The starting design was a nanobody modelled against a copper-binding protein from Acidobacteriota; the target sequence may be only one domain of that protein.

Target: MKRRSFVTAALAAVCTACAKKGENRFDYGEAKKKYELKGVVVNLKPEDRVVVVKHEKIGDWMEAMTMEFPVPSAEEFGKLKPGAAIRATVNVNDMFFWLTGITVE

Starting design: QLQLVESGGGLVQAGGSMRLSCAASGSIDGSILGWHRQAPGKQRELVAAIGDTFAFYDDSVKGRFTISRDNTKNTVYLQMNSLKVEDTAVYYCARAVKEGGGIALYWGQGTQVTVSS

The two are predicted to dock like this:
Amino acid sequence: MKRRSFVTAALAAVCTACAKKGENRFDYGEAKKKYELKGVVVNLKPEDRVVVVKHEKIGDWMEAMTMEFPVPSAEEFGKLKPGAAIRATVNVNDMFFWLTGITVE
Amino acid sequence: QLQLVESGGGLVQAGGSMRLSCAASGSIDGSILGWHRQAPGKQRELVAAIGDTFAFYDDSVKGRFTISRDNTKNTVYLQMNSLKVEDTAVYYCARAVKEGGGIALYWGQGTQVTVSS
């Protein structure tokens, strides 16, 4: 059911015109590359469903640093707390990147 | 209203170098910007992206291209070295705007880069 459109066929987002602003912003399309992230949660930005992670080097994609990552799943975002050690998948499509498969250790 | 204007394209021989510029009409602080390219008959594809603290590249250009930014001039650059005929494309500057955990893209009009053998 995933699509590379701004409209996810999923949720209550089915007032198509009015849903496209906030609720469709997480439609990043299909990941073209995936990487394993390992790091520690520094901060959370719940309004945007964004986690700030001090992460180790991520494959050949990104050096160790502290970065913001969108977390499209509200359920997975809800697992996160500052100070937690986590592993996750980094999905990359074009300039878009986001976390899925989050495991809190 | 933010506008993006690319410049610096043209004709270059294979093995040569070229620098593209992307001037924004407003502040680029805190923005993620990138360069994309579209070769004839192909889809537009990411070349490089840059944030305040990070940059990343398509595999096909790693080690040859460098993206950089000068926030005091609201300008993003793409230094292209060791150019190949396969790098021939229209190059577009893009700005990603964070909106509720997602990213929307805004585009310039493009600059042609032609690499001759």

Every structure and every change in binding described here was predicted, and none was measured. Residues are numbered sequentially along each chain, with no antibody numbering scheme.

The binder sat on the target through CDR2, CDR3 and part of its framework. In CDR2, F54 lay against target M62, M65, M67 and F97, and F56 against target W61, M62 and F97. Framework H36 and L46 met the target's loop residues D94 and M95, with H36 hydrogen-bonded to D94. Binder D59, K62 and K98 formed salt bridges with target K33, D60 and E68, respectively. In CDR3, E99 touched target R25, I103 rested on target F96, and L105 covered target M95 and F96.

## Step 1: T53→Y/F56→I

With T53→Y/F56→I, both in CDR2, computed binding went down sharply. T53 had only grazed target M65 and T66, whereas F56 had packed against target W61, M62 and F97. The variant had no reliable pose. Losing a ring from that hydrophobic patch may have hurt, as may the added bulk at 53, but the effects could not be separated.

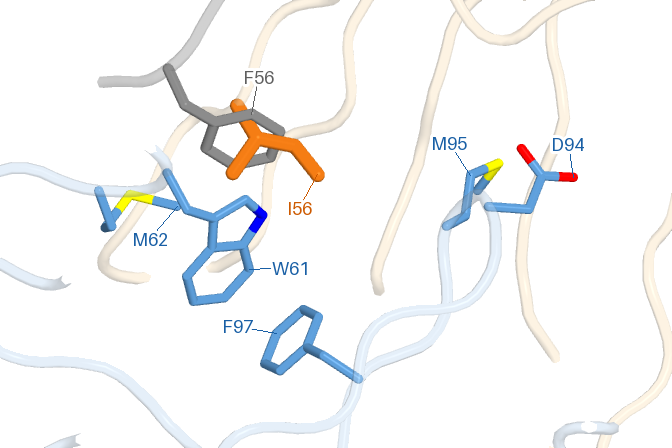
Binder F56→I is shown with target W61, M62 and F97, with the old side chain gray, the new one orange and target residues blue. Here and below, any dashes link polar atoms that lie close in one sampled model; some don't hold up in repeat predictions, and the text doesn't count them.

## Step 2: G102→Y

G102→Y also sent computed binding far down, so the start remained the working design. This CDR3 glycine had lightly touched target R25, F26 and Y28. The tyrosine variant could not be placed confidently, leaving no new contacts to explain the loss.

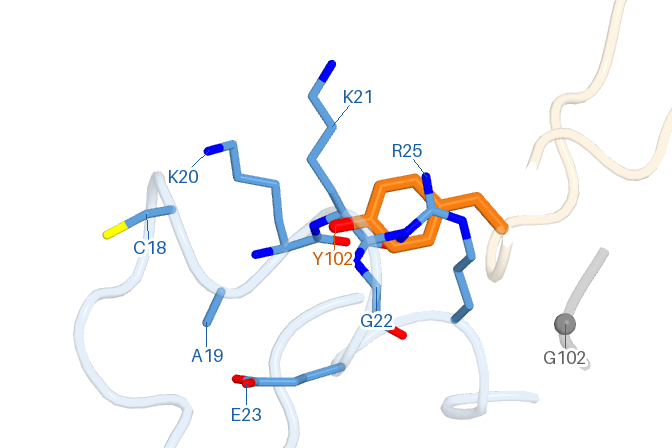
G102→Y, laid onto the earlier pose, is shown near target K20, K21, E23 and R25.

## Step 3: G100→F/G102→Y

Computed binding went up with G100→F/G102→Y, and this variant became the working design. Both CDR3 glycines had brushed target R25. Y102 still did, while F100 made no steady contact. The pose shifted, however, bringing binder I32 against target M95. Since Y102 alone had been harmful, F100 made the difference in this background, perhaps by changing the loop's shape. F100 was not tested alone.

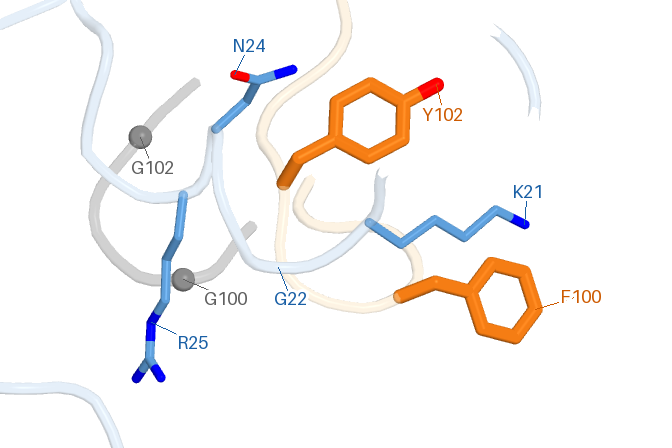
G100→F/G102→Y is shown with target K21, G22, N24 and R25, with the old binder laid onto the new pose.

## Step 4: G101→S/L105→F

The CDR3 pair G101→S/L105→F drove computed binding steeply down and was dropped. G101 had skimmed target R25, and L105 had covered target M95 and F96. No dependable pose emerged, so the cost could have come from restricting a flexible backbone, from fitting a rigid ring, or both.

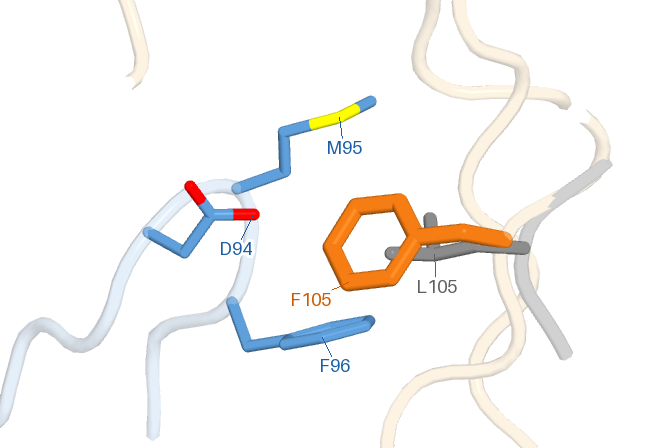
L105→F, laid onto the earlier pose, is shown beside target D94, M95 and F96.

## Step 5: A94→W

Binder A94→W brought computed binding down a long way and was not kept. The alanine, at the base of CDR3, had just reached target M95. The variant gave no trustworthy pose, possibly because an indole needs far more room than a methyl group.

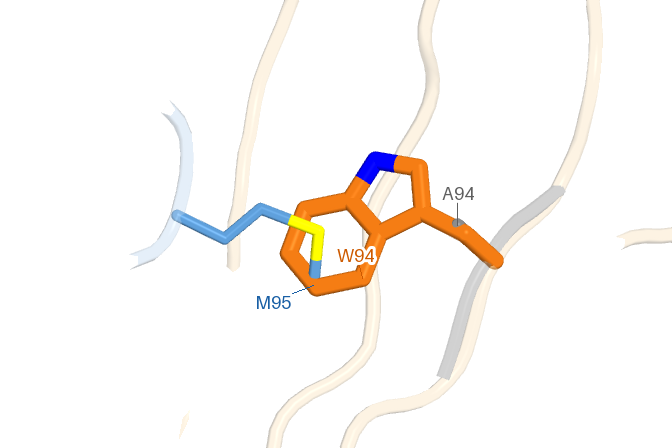
Binder A94→W, laid onto the earlier pose, is shown with target M95.

## Step 6: L33→M

After L33→M in CDR1, computed binding went up, and the mutation was carried forward. Leucine and methionine each made only marginal contact with target M95, so the contacts did not explain the gain. The unbranched, more flexible methionine may have fitted its surroundings more easily.

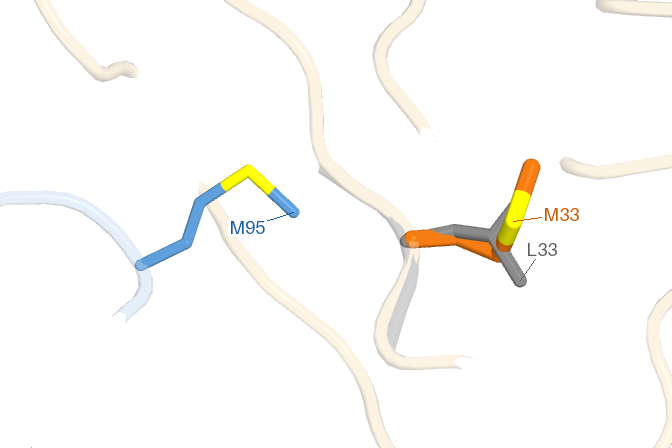
L33→M is shown next to target M95.

## Step 7: A55→M

Computed binding went down heavily with A55→M, which was discarded. A55, between the two CDR2 phenylalanines, had only grazed target M62. The variant had no reliable pose; one possibility is that the longer side chain disturbed the loop presenting those rings.

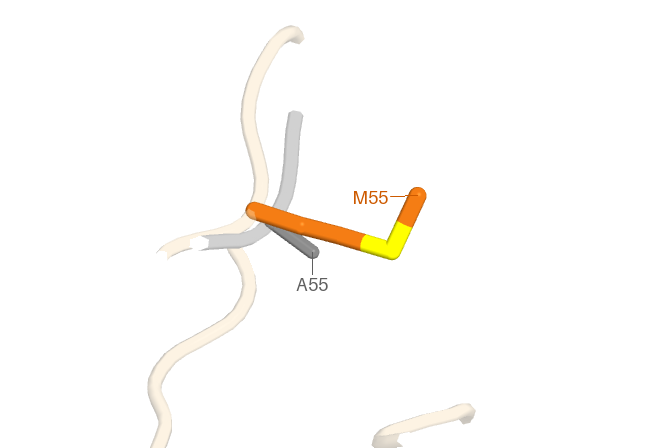
A55→M is laid onto the earlier pose, with no target residue close enough to be drawn.

## Step 8: A49→L

A49→L in CDR2 likewise took computed binding far down and was set aside. The alanine had lightly touched target M95, and the leucine variant could not be placed with confidence. As at binder position 94, space near this methionine may have been limited.

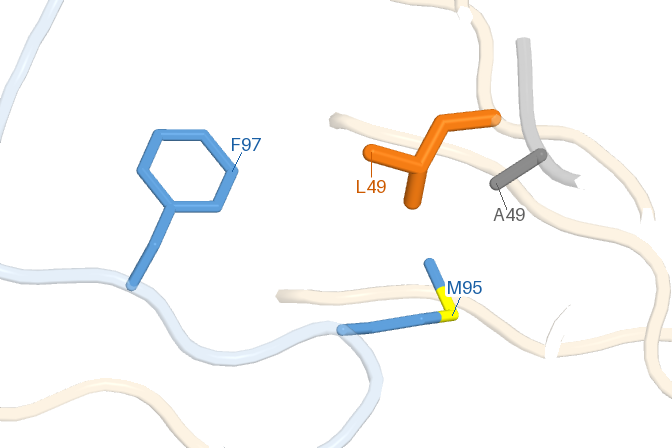
A49→L is shown with target M95 and F97.

## Step 9: A104→G

With A104→G in CDR3, computed binding went up, and glycine joined the working design. Alanine had made no steady contact, and glycine merely brushed target F96. The larger change was next door, where binder I103 gained packing against target R25, F26 and D27. Glycine's backbone freedom probably let the loop settle there, outweighing the lost salt bridge between binder K62 and target D60.

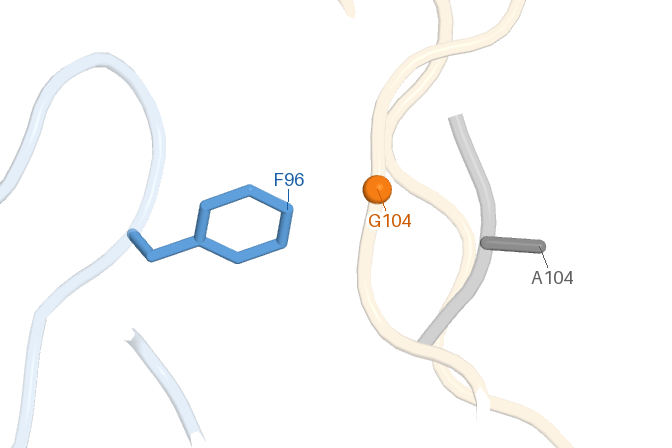
A104→G is shown beside target F96.

## Step 10: L105→R

L105→R left computed binding about level, so leucine stayed. Arginine kept the packing on target M95 and traded that on target F96 for a salt bridge to target D94. Elsewhere, binder K62 regained its salt bridge to target D60, and binder A94 closed against target M95. The gains apparently only offset the lost hydrophobic contact.

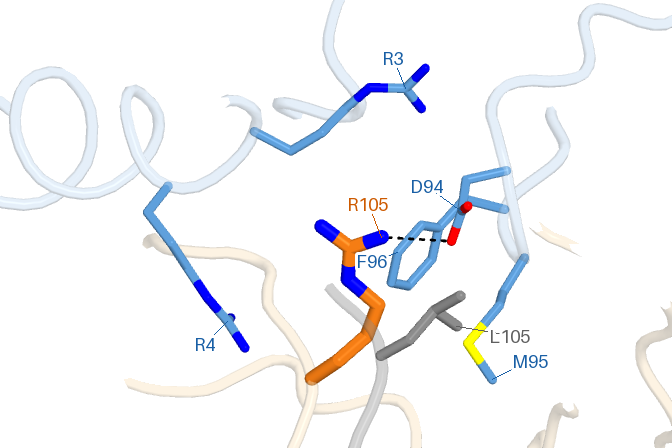
L105→R is shown with target R3, R4, D94, M95 and F96.

## Step 11: I32→G/F56→Y

I32→G/F56→Y pushed computed binding sharply down, and neither mutation was kept. I32 in CDR1 had rested on target M95, and F56 on target W61, M62, M95 and F97. Glycine removed a hydrophobic side chain, while tyrosine added a hydroxyl at a largely nonpolar patch. Either could have been responsible, and no dependable pose was available to inspect.

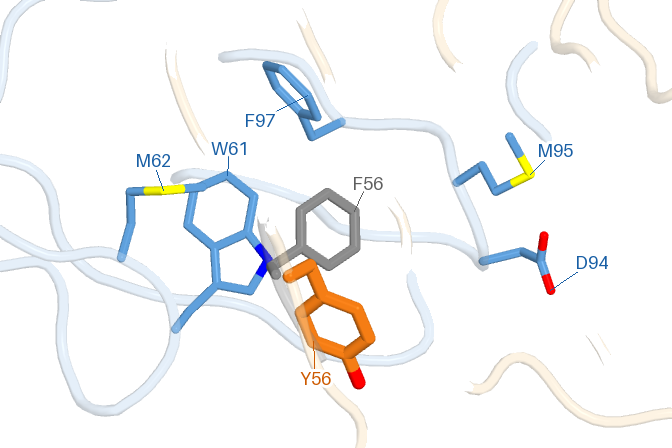
F56→Y, laid onto the earlier pose, is shown among target W61, M62, M95 and F97.

## Step 12: G101→S/G104→R

Computed binding went far down with G101→S/G104→R, leaving the working design unchanged. G101 had skimmed target N24 and R25, and G104 target F96; the variant had no reliable placement. Replacing two glycines may have restricted CDR3. G101→S had now appeared in two losing pairs, but neither isolated its effect.

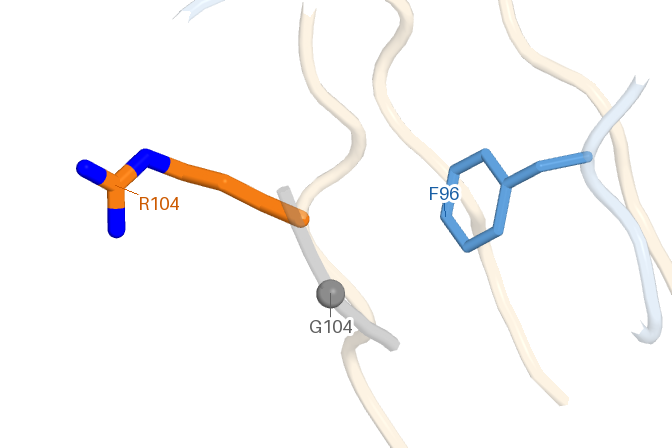
G104→R, laid onto the earlier pose, is shown near target F96.

## Step 13: T53→S

After T53→S, computed binding held roughly steady, and threonine was retained. Threonine had grazed target M65 and T66, whereas serine grazed only M65. The extra methyl group at this edge of the interface seemed to matter little.

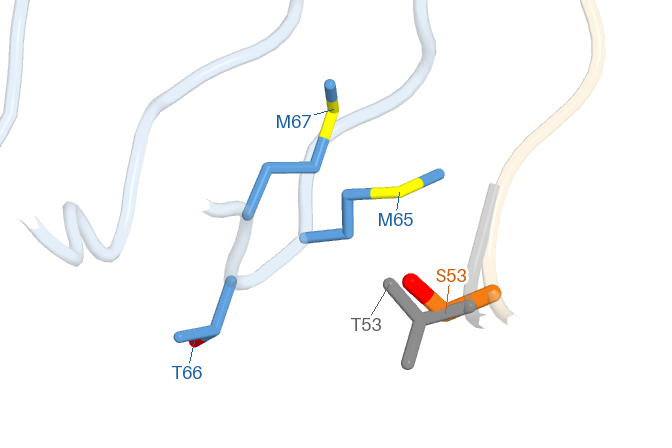
T53→S is shown with target M65, T66 and M67.

## Step 14: I32→Y

I32→Y sent computed binding down by a wide margin and was rejected. Tyrosine kept the packing on target M95, hydrogen-bonded to its backbone and also reached target F97. But the pose shifted: binder H36 lost its packing on target D94, and binder I103 lost target R25 and F26. The local gains seem to have come at the expense of the wider interface.

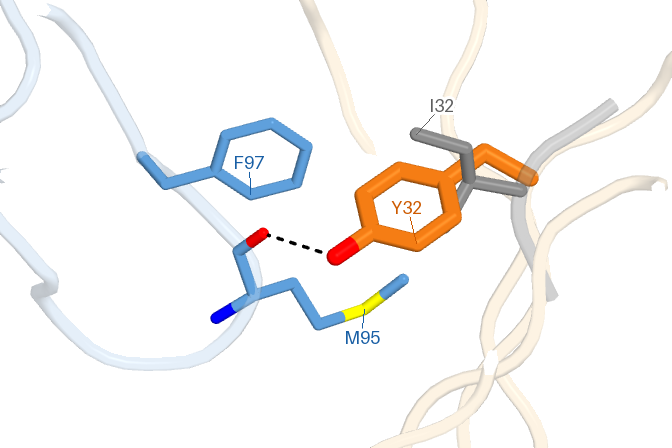
I32→Y is shown with target M95 and F97, with the old binder laid onto the new pose.

## Step 15: L105→Y

Computed binding went up with L105→Y, which entered the working design. Like leucine, tyrosine covered target M95 and F96, and it added a hydrogen bond to the M95 backbone. Binder A49 and A94 now packed against that methionine too, although binder H36 lost its hydrogen bond to target D94. Unlike arginine, tyrosine supplied a polar contact without giving up target F96, which may explain the difference.

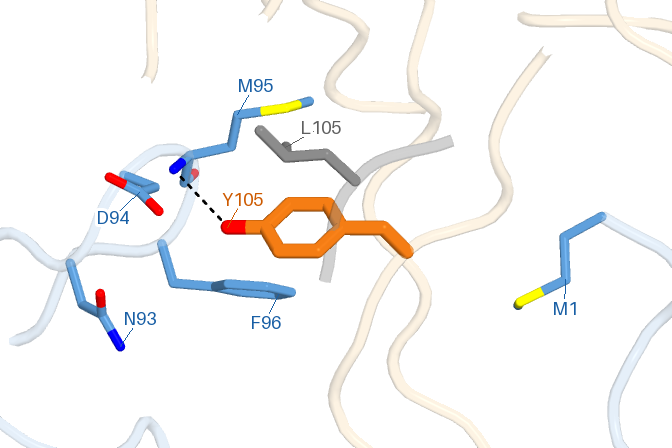
L105→Y is shown with target N93, D94, M95 and F96.

## Step 16: G104→W

With G104→W, computed binding went steeply down, so glycine stayed. Where glycine had brushed target F96, tryptophan found no steady partner, and the pose moved. Binder H36 and Y105 gained hydrogen bonds to target D94, and binder I32 reached target F96, but binder F54 lost target M65 and binder A94 lost target M95. This supported the inference that position 104 mattered through loop shape.

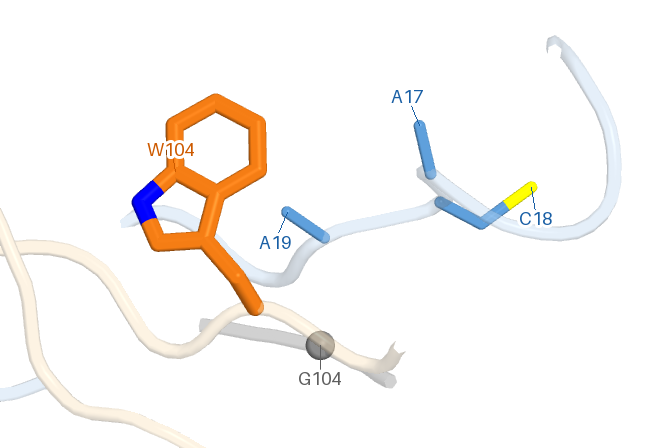
G104→W is shown near target A17, C18 and A19, with the old binder laid onto the new pose.

## Step 17: G34→R

G34→R in CDR1 brought computed binding far down and was not adopted. Glycine had just touched target M95, and the variant gave no trustworthy pose. A long, charged side chain was probably hard to accommodate beside that closely surrounded methionine.

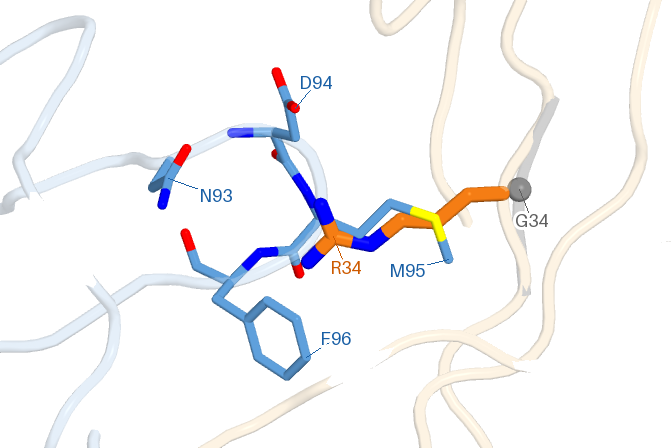
G34→R, laid onto the earlier pose, is shown with target N93, D94, M95 and F96.

## Step 18: F56→P

Computed binding went down with F56→P, and phenylalanine was kept. Proline still met target W61 and M62 but no longer reached target M95 or F97. Binder A49 also lost its packing on target M95, and binder D59 its salt bridge to target K33. Proline's small ring was apparently unable to span the patch, and it may also have constrained the CDR2 backbone.

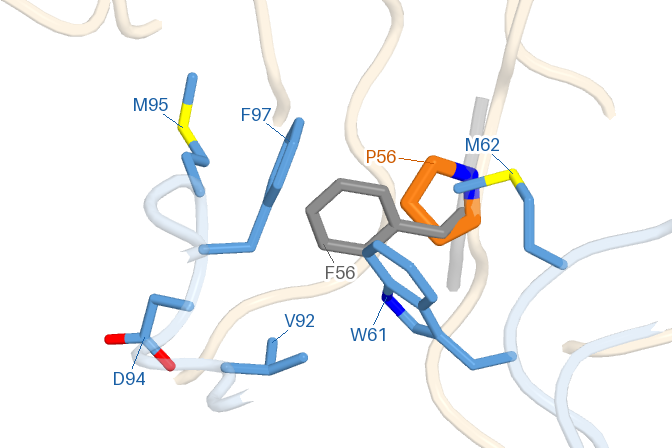
F56→P is shown among target W61, M62, M95 and F97.

## The resulting design

The best design in the series came from step 15 and carried L33→M/G100→F/G102→Y/A104→G/L105→Y. Its computed binding was far above that of the start, and its interface was predicted with confidence.

Final design: QLQLVESGGGLVQAGGSMRLSCAASGSIDGSIMGWHRQAPGKQRELVAAIGDTFAFYDDSVKGRFTISRDNTKNTVYLQMNSLKVEDTAVYYCARAVKEFGYIGYYWGQGTQVTVSS

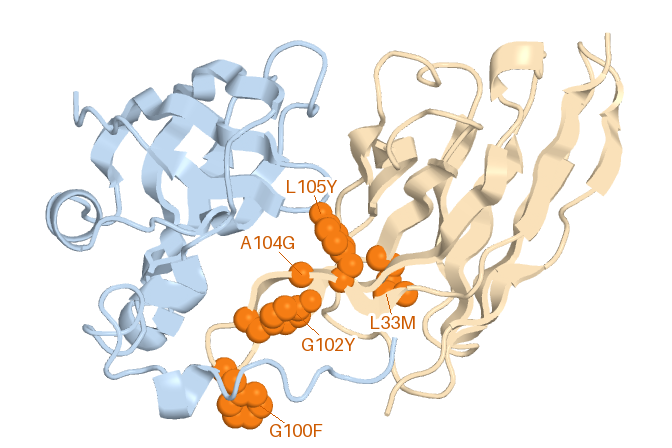
The whole final complex is shown with the target pale blue, the binder pale orange and the side chains that differ from the start as orange spheres.

## What this target wants

The predictions favored a hydrophobic enclosure for target M95, built from binder I32, H36, A49, F56, A94, A96 and Y105. Position 105 did best with tyrosine, which combined packing with a backbone hydrogen bond, and methionine was preferred to leucine at 33. Beside this site, the aromatic rings of binder F54 and F56 covered target W61, M62, M65, M67 and F97.

In CDR3, hydrophobic I103 spanned target R25 through Y28 and F96, apparently helped by glycine at 104. Binder F100 and Y102 were favored as a pair, with F100 resting on target R3 in the final model. Polar contacts completed the interface: binder D59 with target K33, binder K62 with the backbone of target D60, and binder K98 with target Y28 and the R25 backbone.

The predictions disfavored bulky replacements at the small binder positions 34, 49, 55, 94 and 104, along with tyrosine at 32, proline at 56, and Y102 without F100. They favored keeping those small residues small, and adding polar contacts only where the surrounding hydrophobic packing survived.